# Editing a minibinder against a Streptomyces HTH luxR-type domain-containing protein

The target was an HTH luxR-type domain-containing protein from Streptomyces.

Target sequence: MTTTTAPTTPLTPGEKRIAEHLIRGLAPAEIAARAHLAPSTVKAYLRSLRTKLHCPRAALHILVHAILSSGQVTLQAIHPAPAFSVDEIRLLRALAEHQHWIDVAKAARIAPRDVKTHIEALVARAGANDILRLVVLGHAWQLLGPAQAQADTSGAGR

Starting binder sequence: SPPEDFERFYDLYRRFIELYRRLFLAAARAANGGSPDGDDDDDEAFYQLMMSDAGFNFFLALVAAA

Here is the predicted structure of the unmutated complex.
Amino acid sequence: MTTTTAPTTPLTPGEKRIAEHLIRGLAPAEIAARAHLAPSTVKAYLRSLRTKLHCPRAALHILVHAILSSGQVTLQAIHPAPAFSVDEIRLLRALAEHQHWIDVAKAARIAPRDVKTHIEALVARAGANDILRLVVLGHAWQLLGPAQAQADTSGAGR
Amino acid sequence: SPPEDFERFYDLYRRFIELYRRLFLAAARAANGGSPDGDDDDDEAFYQLMMSDAGFNFFLALVAAA
């Protein structure tokens, strides 16, 4: 993003631990229970993460994409990735960057009426159970790149 | 529809979603008696509603009206 993906503010150890739980697929309530934190404390961590990564009000899968793109949390690579088509990779990248149906459909070049079906098929082909897990797998397969690489290519096809 | 109609629809849809989000959050605050400030839980709840089957059917209805 031209205004919000600028230099990454370092995450604190507490923020990194919350981020690691998100990447493992824990919902915020599960994080609170597991880390023995008040729910309001987890909310404050999530707000800080969104602020530092310049994605206010982001859905959790968008936040996870920003966290992993920042390089501040280690994710072990997984090989091999499924043999995704160019269209499937375009949809994967659209899902990592957009949270609303219309924006995903536009970026993925999918008719609005078909976008949900394509998303469900991609999630299933990835062996994921939701979009957040799909985004994590996309990073582990190195199909989703850092925000700096995207800025360098200035609007690579999506 | 021609591509120009889709671009106008995309802009209108985004504006409508922001209005609907504000109404959803206002209703949630009124029902919960919670803080009037934006709560990250309420925003995530709105996102999950929009991504549900009901949210997609709402999205399709807007597309069909365009």

Every complex described here was modelled, so the structures and binding outcomes are predictions rather than measurements.

## Asp53Met

Asp53, in the binder's third helix, formed a salt bridge with target Lys116 while sitting near the like-charged target Glu120. Computationally, the candidate carrying Asp53Met bound less well than the starting design, which stayed the current lead. It had no reliable placement on the target. The attraction to the lysine probably outweighed any repulsion from the glutamate, and neutral methionine gave it up.

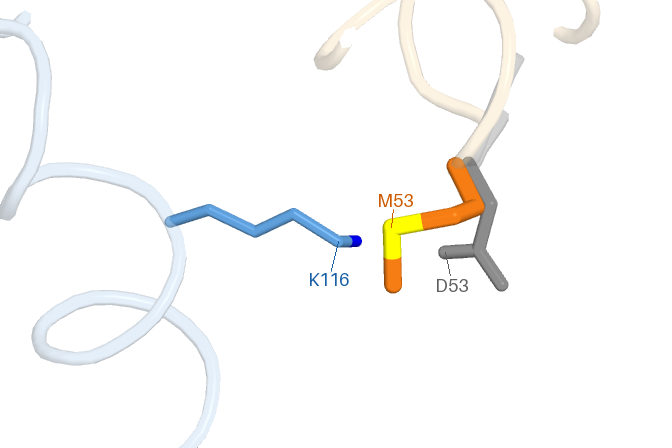
Asp53Met beside target Lys116, with the old side chain in gray, the new one in orange and the target in blue. In every panel, a dashed line is a polar contact in that particular model; a bond that most other predictions lack is treated as absent in the text.

## Glu18Met

In the first helix, binder Glu18 paired with target Arg57. Think of Glu18Met as a neutral edit for predicted binding, and one that was not kept. Methionine found no lasting partner, and an unfavorable approach of binder Arg14 to target Lys106 also disappeared. The salt bridge may have been dispensable, or that relief may have offset its loss.

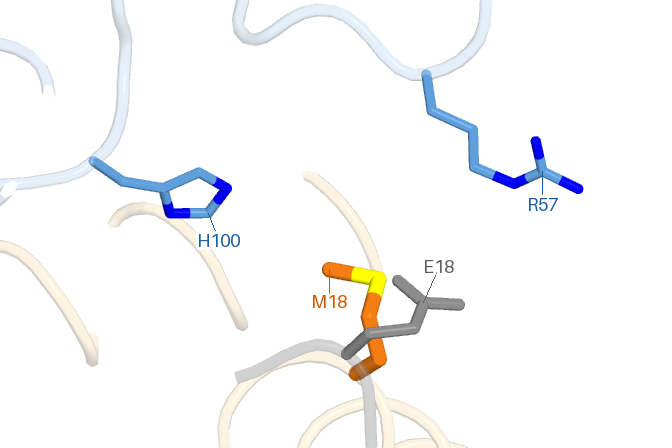
Glu18Met with target Arg57 and His100.

## Asp40Ser and Glu44Lys

In the second helix, binder Asp40 made salt bridges to target Arg47 and Arg50, while binder Glu44 lay against target Leu60 and hydrogen-bonded to its backbone. What Asp40Ser and Glu44Lys did to predicted binding was weaken it greatly. The modelled arrangement became uncertain. Removing acids and adding a lysine likely clashed with this arginine-rich surface, although neither edit could be blamed alone.

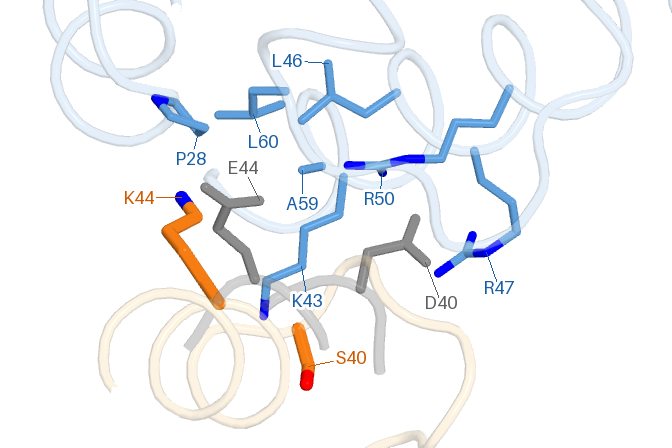
Asp40Ser and Glu44Lys laid onto the earlier design's pose, with target residues including Arg47, Arg50 and Leu60.

## Tyr47His

Binder Tyr47, also in the second helix, rested against target Ala59, His61 and Gln99, with a hydrogen bond to that histidine. Tyr47His was neutral for computed binding and was set aside. The smaller ring kept target Ala59 and Gln99 but lost His61, suggesting that the hydrogen bond was not essential. Binder Arg14 again ceased to sit near target Lys106.

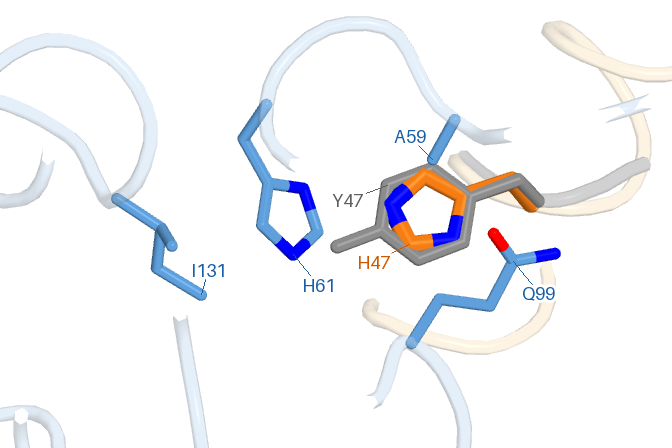
Tyr47His among target Ala59, His61, Gln99 and Ile131.

## Glu18Arg and Asp53Pro

This candidate replaced the binder acids that paired with target Arg57 and Lys116. Computationally, the binder carrying Glu18Arg and Asp53Pro compared unfavorably with the current lead. No trustworthy contacts could be read from it. Arginine may have repelled target Arg57, and proline could not pair with target Lys116, but these effects were not separated.

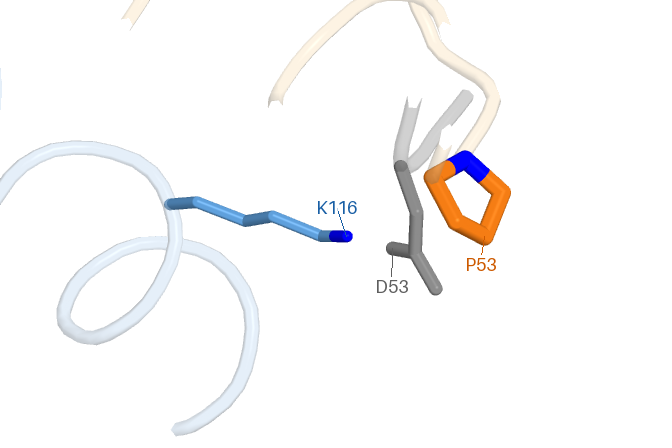
The Asp53Pro edit beside target Lys116.

## Tyr47Val

Tyr47Val removed the binder ring that touched target Ala59, His61 and Gln99. Think of it as making no real difference to predicted binding, so the current lead stood. Like histidine, valine still reached target Ala59 and Gln99. Modest packing seemed sufficient here, even without an aromatic ring.

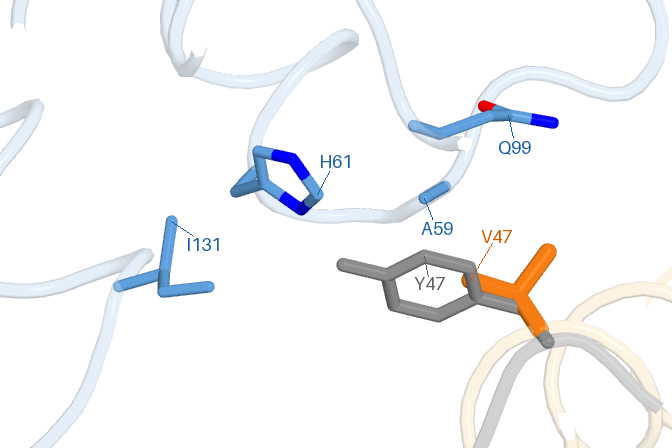
Tyr47Val with target Ala59, His61, Gln99 and Ile131.

## Leu60Gln

The binder's own Leu60, in the third helix, leaned on target Arg113. Leu60Gln left modelled binding about where it was and was not adopted. Glutamine preserved that contact and added a hydrogen bond to the backbone of target Pro112. The new bond may only have repaid the cost of taking a polar group out of water.

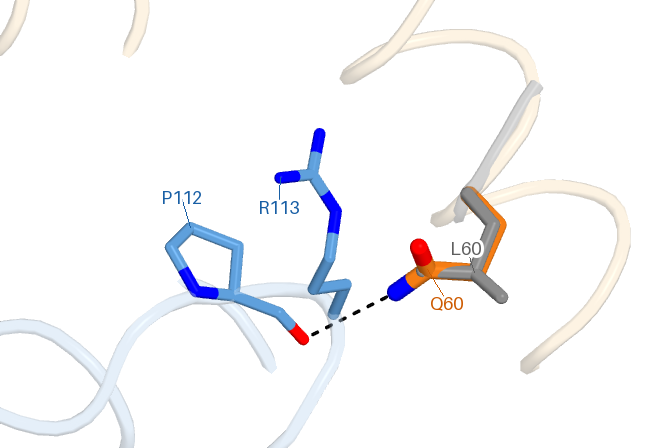
Binder edit Leu60Gln near target Pro112 and Arg113.

## Ser52Phe

Binder Ser52 sat in the loop between the second and third helices, with no consistent target contact. Ser52Phe was strongly unfavorable for predicted binding. The candidate had no well-defined position on the target, and the contacts did not explain why. A bulky ring might have crowded the interface or distorted the loop.

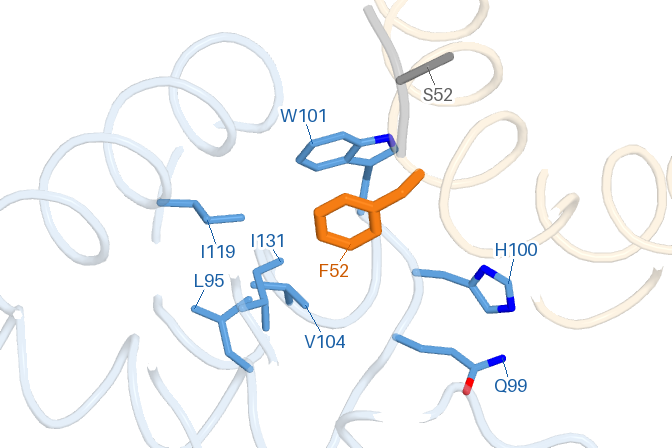
Ser52Phe laid onto the earlier design's pose, with target residues including Gln99, His100, Trp101 and Ile119.

## Glu18Met and Tyr47Val

Here binder Glu18, the partner of target Arg57, changed along with binder Tyr47, which touched target Ala59, His61 and Gln99. Computationally, the candidate carrying Glu18Met and Tyr47Val bound worse than the current lead, still the starting design. Its docking was uncertain. Each edit had been neutral alone, so this region could perhaps spare either polar interaction but not both.

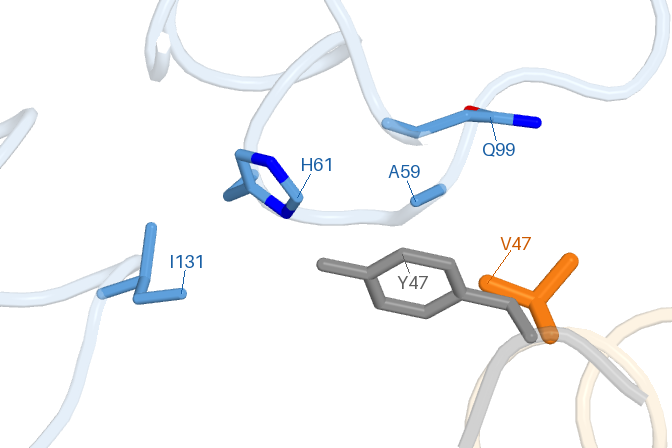
The Tyr47Val edit of this pair, with target Ala59, His61, Gln99 and Ile131.

## Phe59Val

Binder Phe59, in the third helix, contacted target Trp101, Ile102 and Pro112. Think of Phe59Val as a large upgrade to predicted binding, which made this candidate the current lead.

Valine retained only target Trp101, and the binder shifted. Binder Tyr13 now reached target Trp101 and Pro112, and binder Ile17 also met Trp101. Meanwhile, binder Glu7 lost its salt bridge to target Lys106, binder Phe9 left target Ile102, and binder Arg21 stopped packing against target Arg57. The phenylalanine had plausibly acted as a wedge, and a smaller side chain let the first helix settle onto the hydrophobic patch.

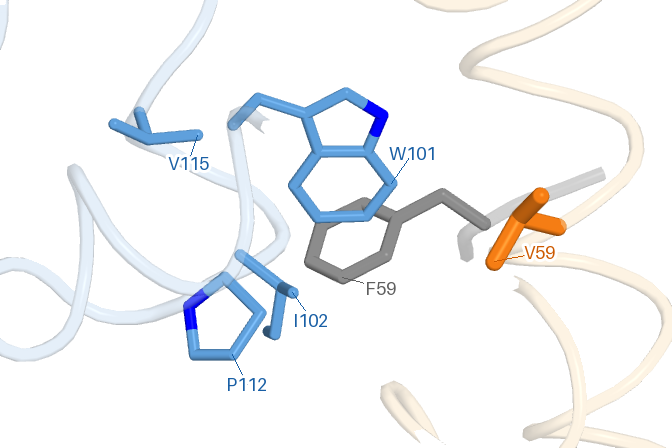
Phe59Val with target Trp101, Ile102, Pro112 and Val115.

## Glu44His

Binder Glu44 touched target Leu60 and hydrogen-bonded to its backbone. What Glu44His did to computed binding was weaken it sharply, and the edit was dropped. No dependable bound arrangement emerged. A carboxylate is a good acceptor for a backbone NH, and histidine probably could not match its geometry or charge. That also fitted the earlier candidate containing Glu44Lys.

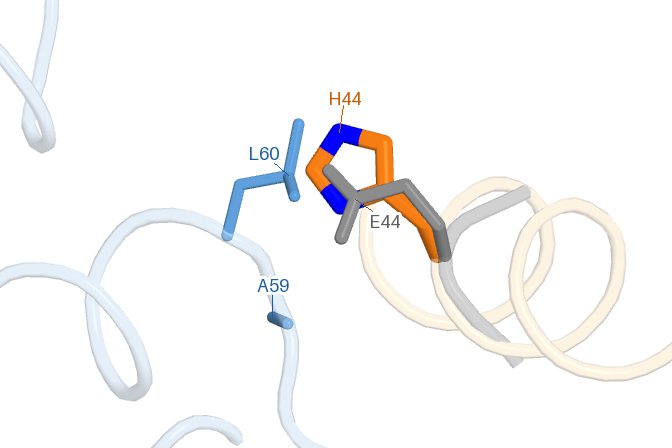
Glu44His beside target Ala59 and Leu60.

## Asp43Glu

In the current lead, Asp43 of the second helix lay against target Arg57 and formed a salt bridge with it. Asp43Glu was favorable for predicted binding and was carried forward. Glutamate made the same contacts, so they did not explain the gain. Its extra methylene may have allowed a more relaxed charge pairing.

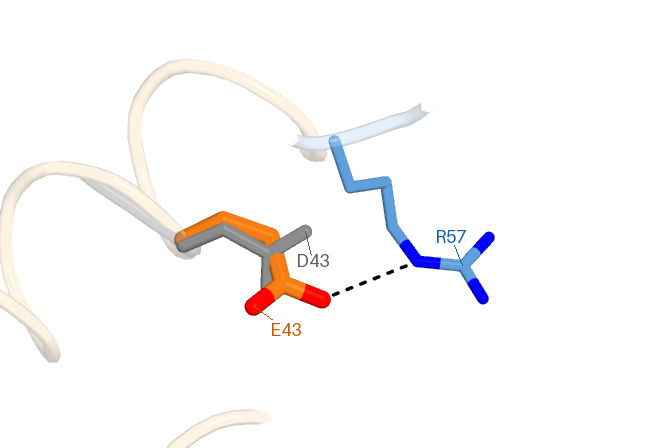
Asp43Glu beside target Arg57.

## Phe6Leu and Glu18Met

In the first helix, binder Phe6 touched target Pro112, while binder Glu18 no longer had a regular partner. Computationally, the candidate carrying Phe6Leu and Glu18Met bound better than the current lead and replaced it. Leucine made no persistent contact, whereas methionine settled against target His100. That packing might have helped, but Glu18Met had been neutral in the starting design, and neither edit was isolated in this background.

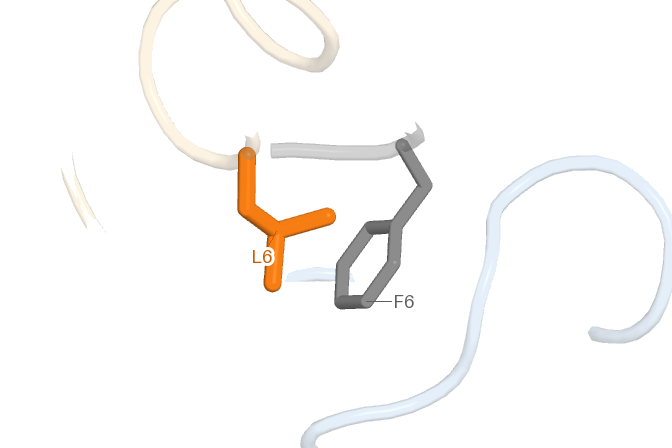
Phe6Leu with the old binder laid onto the new pose and no target residue close enough to draw.

## Pro2Asp and Ile17Tyr

Binder Pro2, early in the first helix, had no stable target contact, while binder Ile17 rested on target Trp101 and Ile102. Think of Pro2Asp with Ile17Tyr as neutral for predicted binding, and neither was kept. Aspartate gained no partner. Tyrosine preserved the isoleucine's contacts and added packing and a hydrogen bond with target His100. The contacts did not explain why this brought no gain.

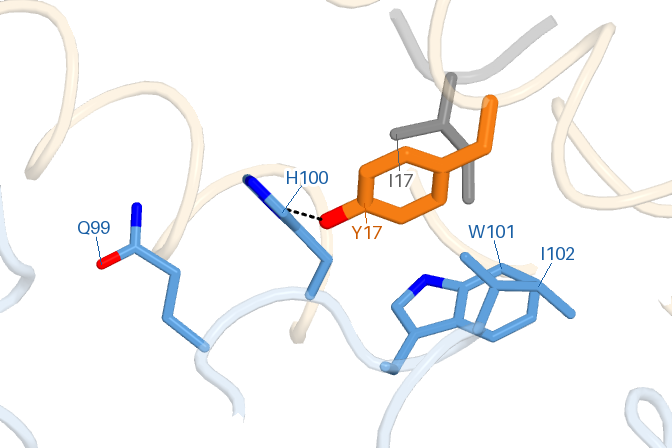
Ile17Tyr with target Gln99, His100, Trp101 and Ile102.

## Glu7Arg

Binder Glu7, in the first helix, had by now regained its salt bridge to target Lys106. Glu7Arg weakened modelled binding, leaving the current lead in place. Arginine held no lasting contact, likely because reversing the charge turned an attraction to the lysine into repulsion.

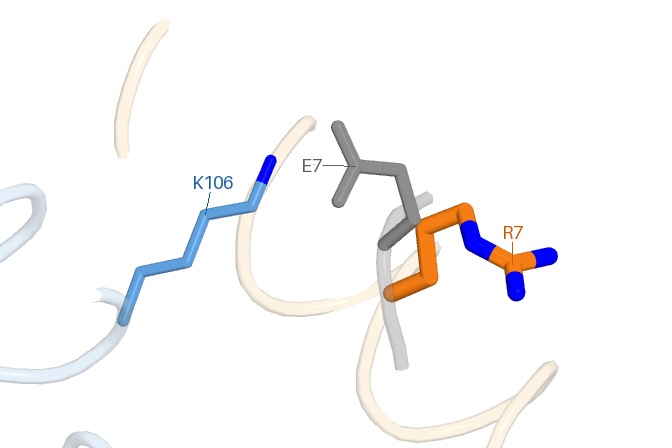
Glu7Arg near target Lys106.

## Phe46Met

Binder Phe46, in the second helix, only grazed target His100. Phe46Met was highly unfavorable for predicted binding and was discarded. The candidate could not be placed reliably, which so faint a contact did not explain. The ring may have supported the binder's own fold in a way flexible methionine could not.

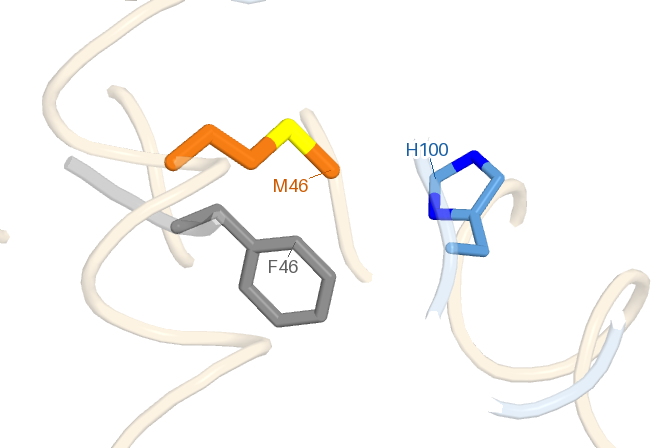
Phe46Met near target His100.

## Phe9Gln

Binder Phe9, in the first helix, just brushed target Pro112. Computationally, the candidate carrying Phe9Gln compared favorably with the current lead and took its place. Glutamine's contact was similarly marginal, leaving the cause unclear. A polar side chain possibly suited the edge of the interface better.

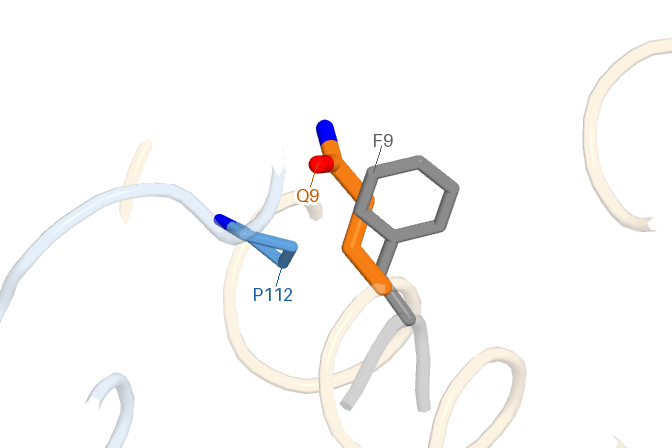
Phe9Gln near target Pro112.

## Leu19Arg

Binder Leu19, in the first helix, had no regular contact with the target. Leu19Arg was neutral for computed binding and was not retained. Arginine found no partner either. Elsewhere, binder Asp41 and Phe46 gained packing against target Lys43 and His100, respectively, while binder Tyr10 lost a hydrogen bond to the backbone of target Ala105. These changes may have cancelled out.

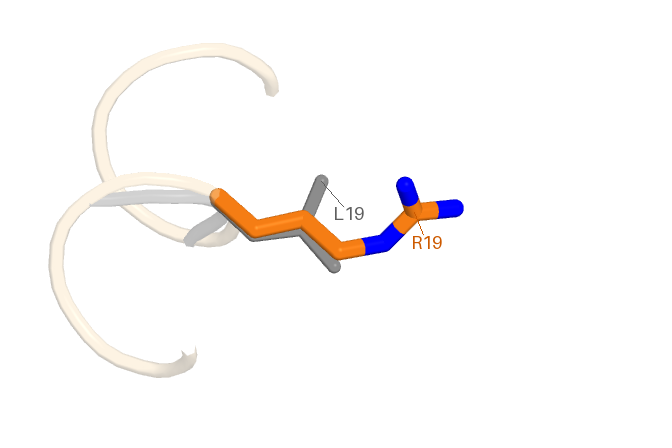
Leu19Arg, with no target residue near enough to draw.

## Phe6Leu, Phe9Gln, Glu18Met, Asp43Glu and Phe59Val together

The best design overall was the candidate that added Phe9Gln to Phe59Val, Asp43Glu, Phe6Leu and Glu18Met. It was predicted to bind far better than the starting design, and its interface was modelled with confidence.

Final binder sequence: SPPEDLERQYDLYRRFIMLYRRLFLAAARAANGGSPDGDDDDEEAFYQLMMSDAGFNFVLALVAAA

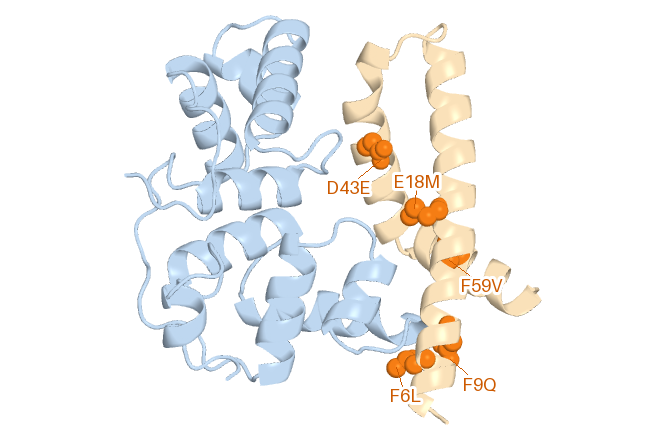
The whole final complex, with the target in pale blue, the binder in pale orange and side chains that differ from the start as orange spheres.

## What this target wants from a binder

The predictions favored hydrophobic coverage of target Trp101, Ile102 and Pro112, supplied by binder Tyr10, Tyr13, Ile17, Met51, Phe56 and Val59, with Met18 against neighboring target His100. Fit seemed to matter more than bulk, since valine did far better than phenylalanine at binder position 59.

They also favored acids facing the target's basic residues. Binder Glu7 paired with target Lys106, and binder Asp53 with target Lys116. Binder Asp39, Asp40, Asp41 and Glu43 met the cluster of target Lys43, Arg47, Arg50 and Arg57, with glutamate preferred over aspartate at binder position 43. Binder Glu44 held the backbone of target Leu60, and binder Arg14 complemented target Asp103.

The predictions argued against replacing the acids at binder positions 7, 44 and 53, putting a bulky ring at loop position 52, or trading Phe46 for methionine. Binder positions 47 and 60 were more tolerant, with accepted replacements keeping most or all of the packing. Even so, individually neutral edits could weaken predicted binding when combined.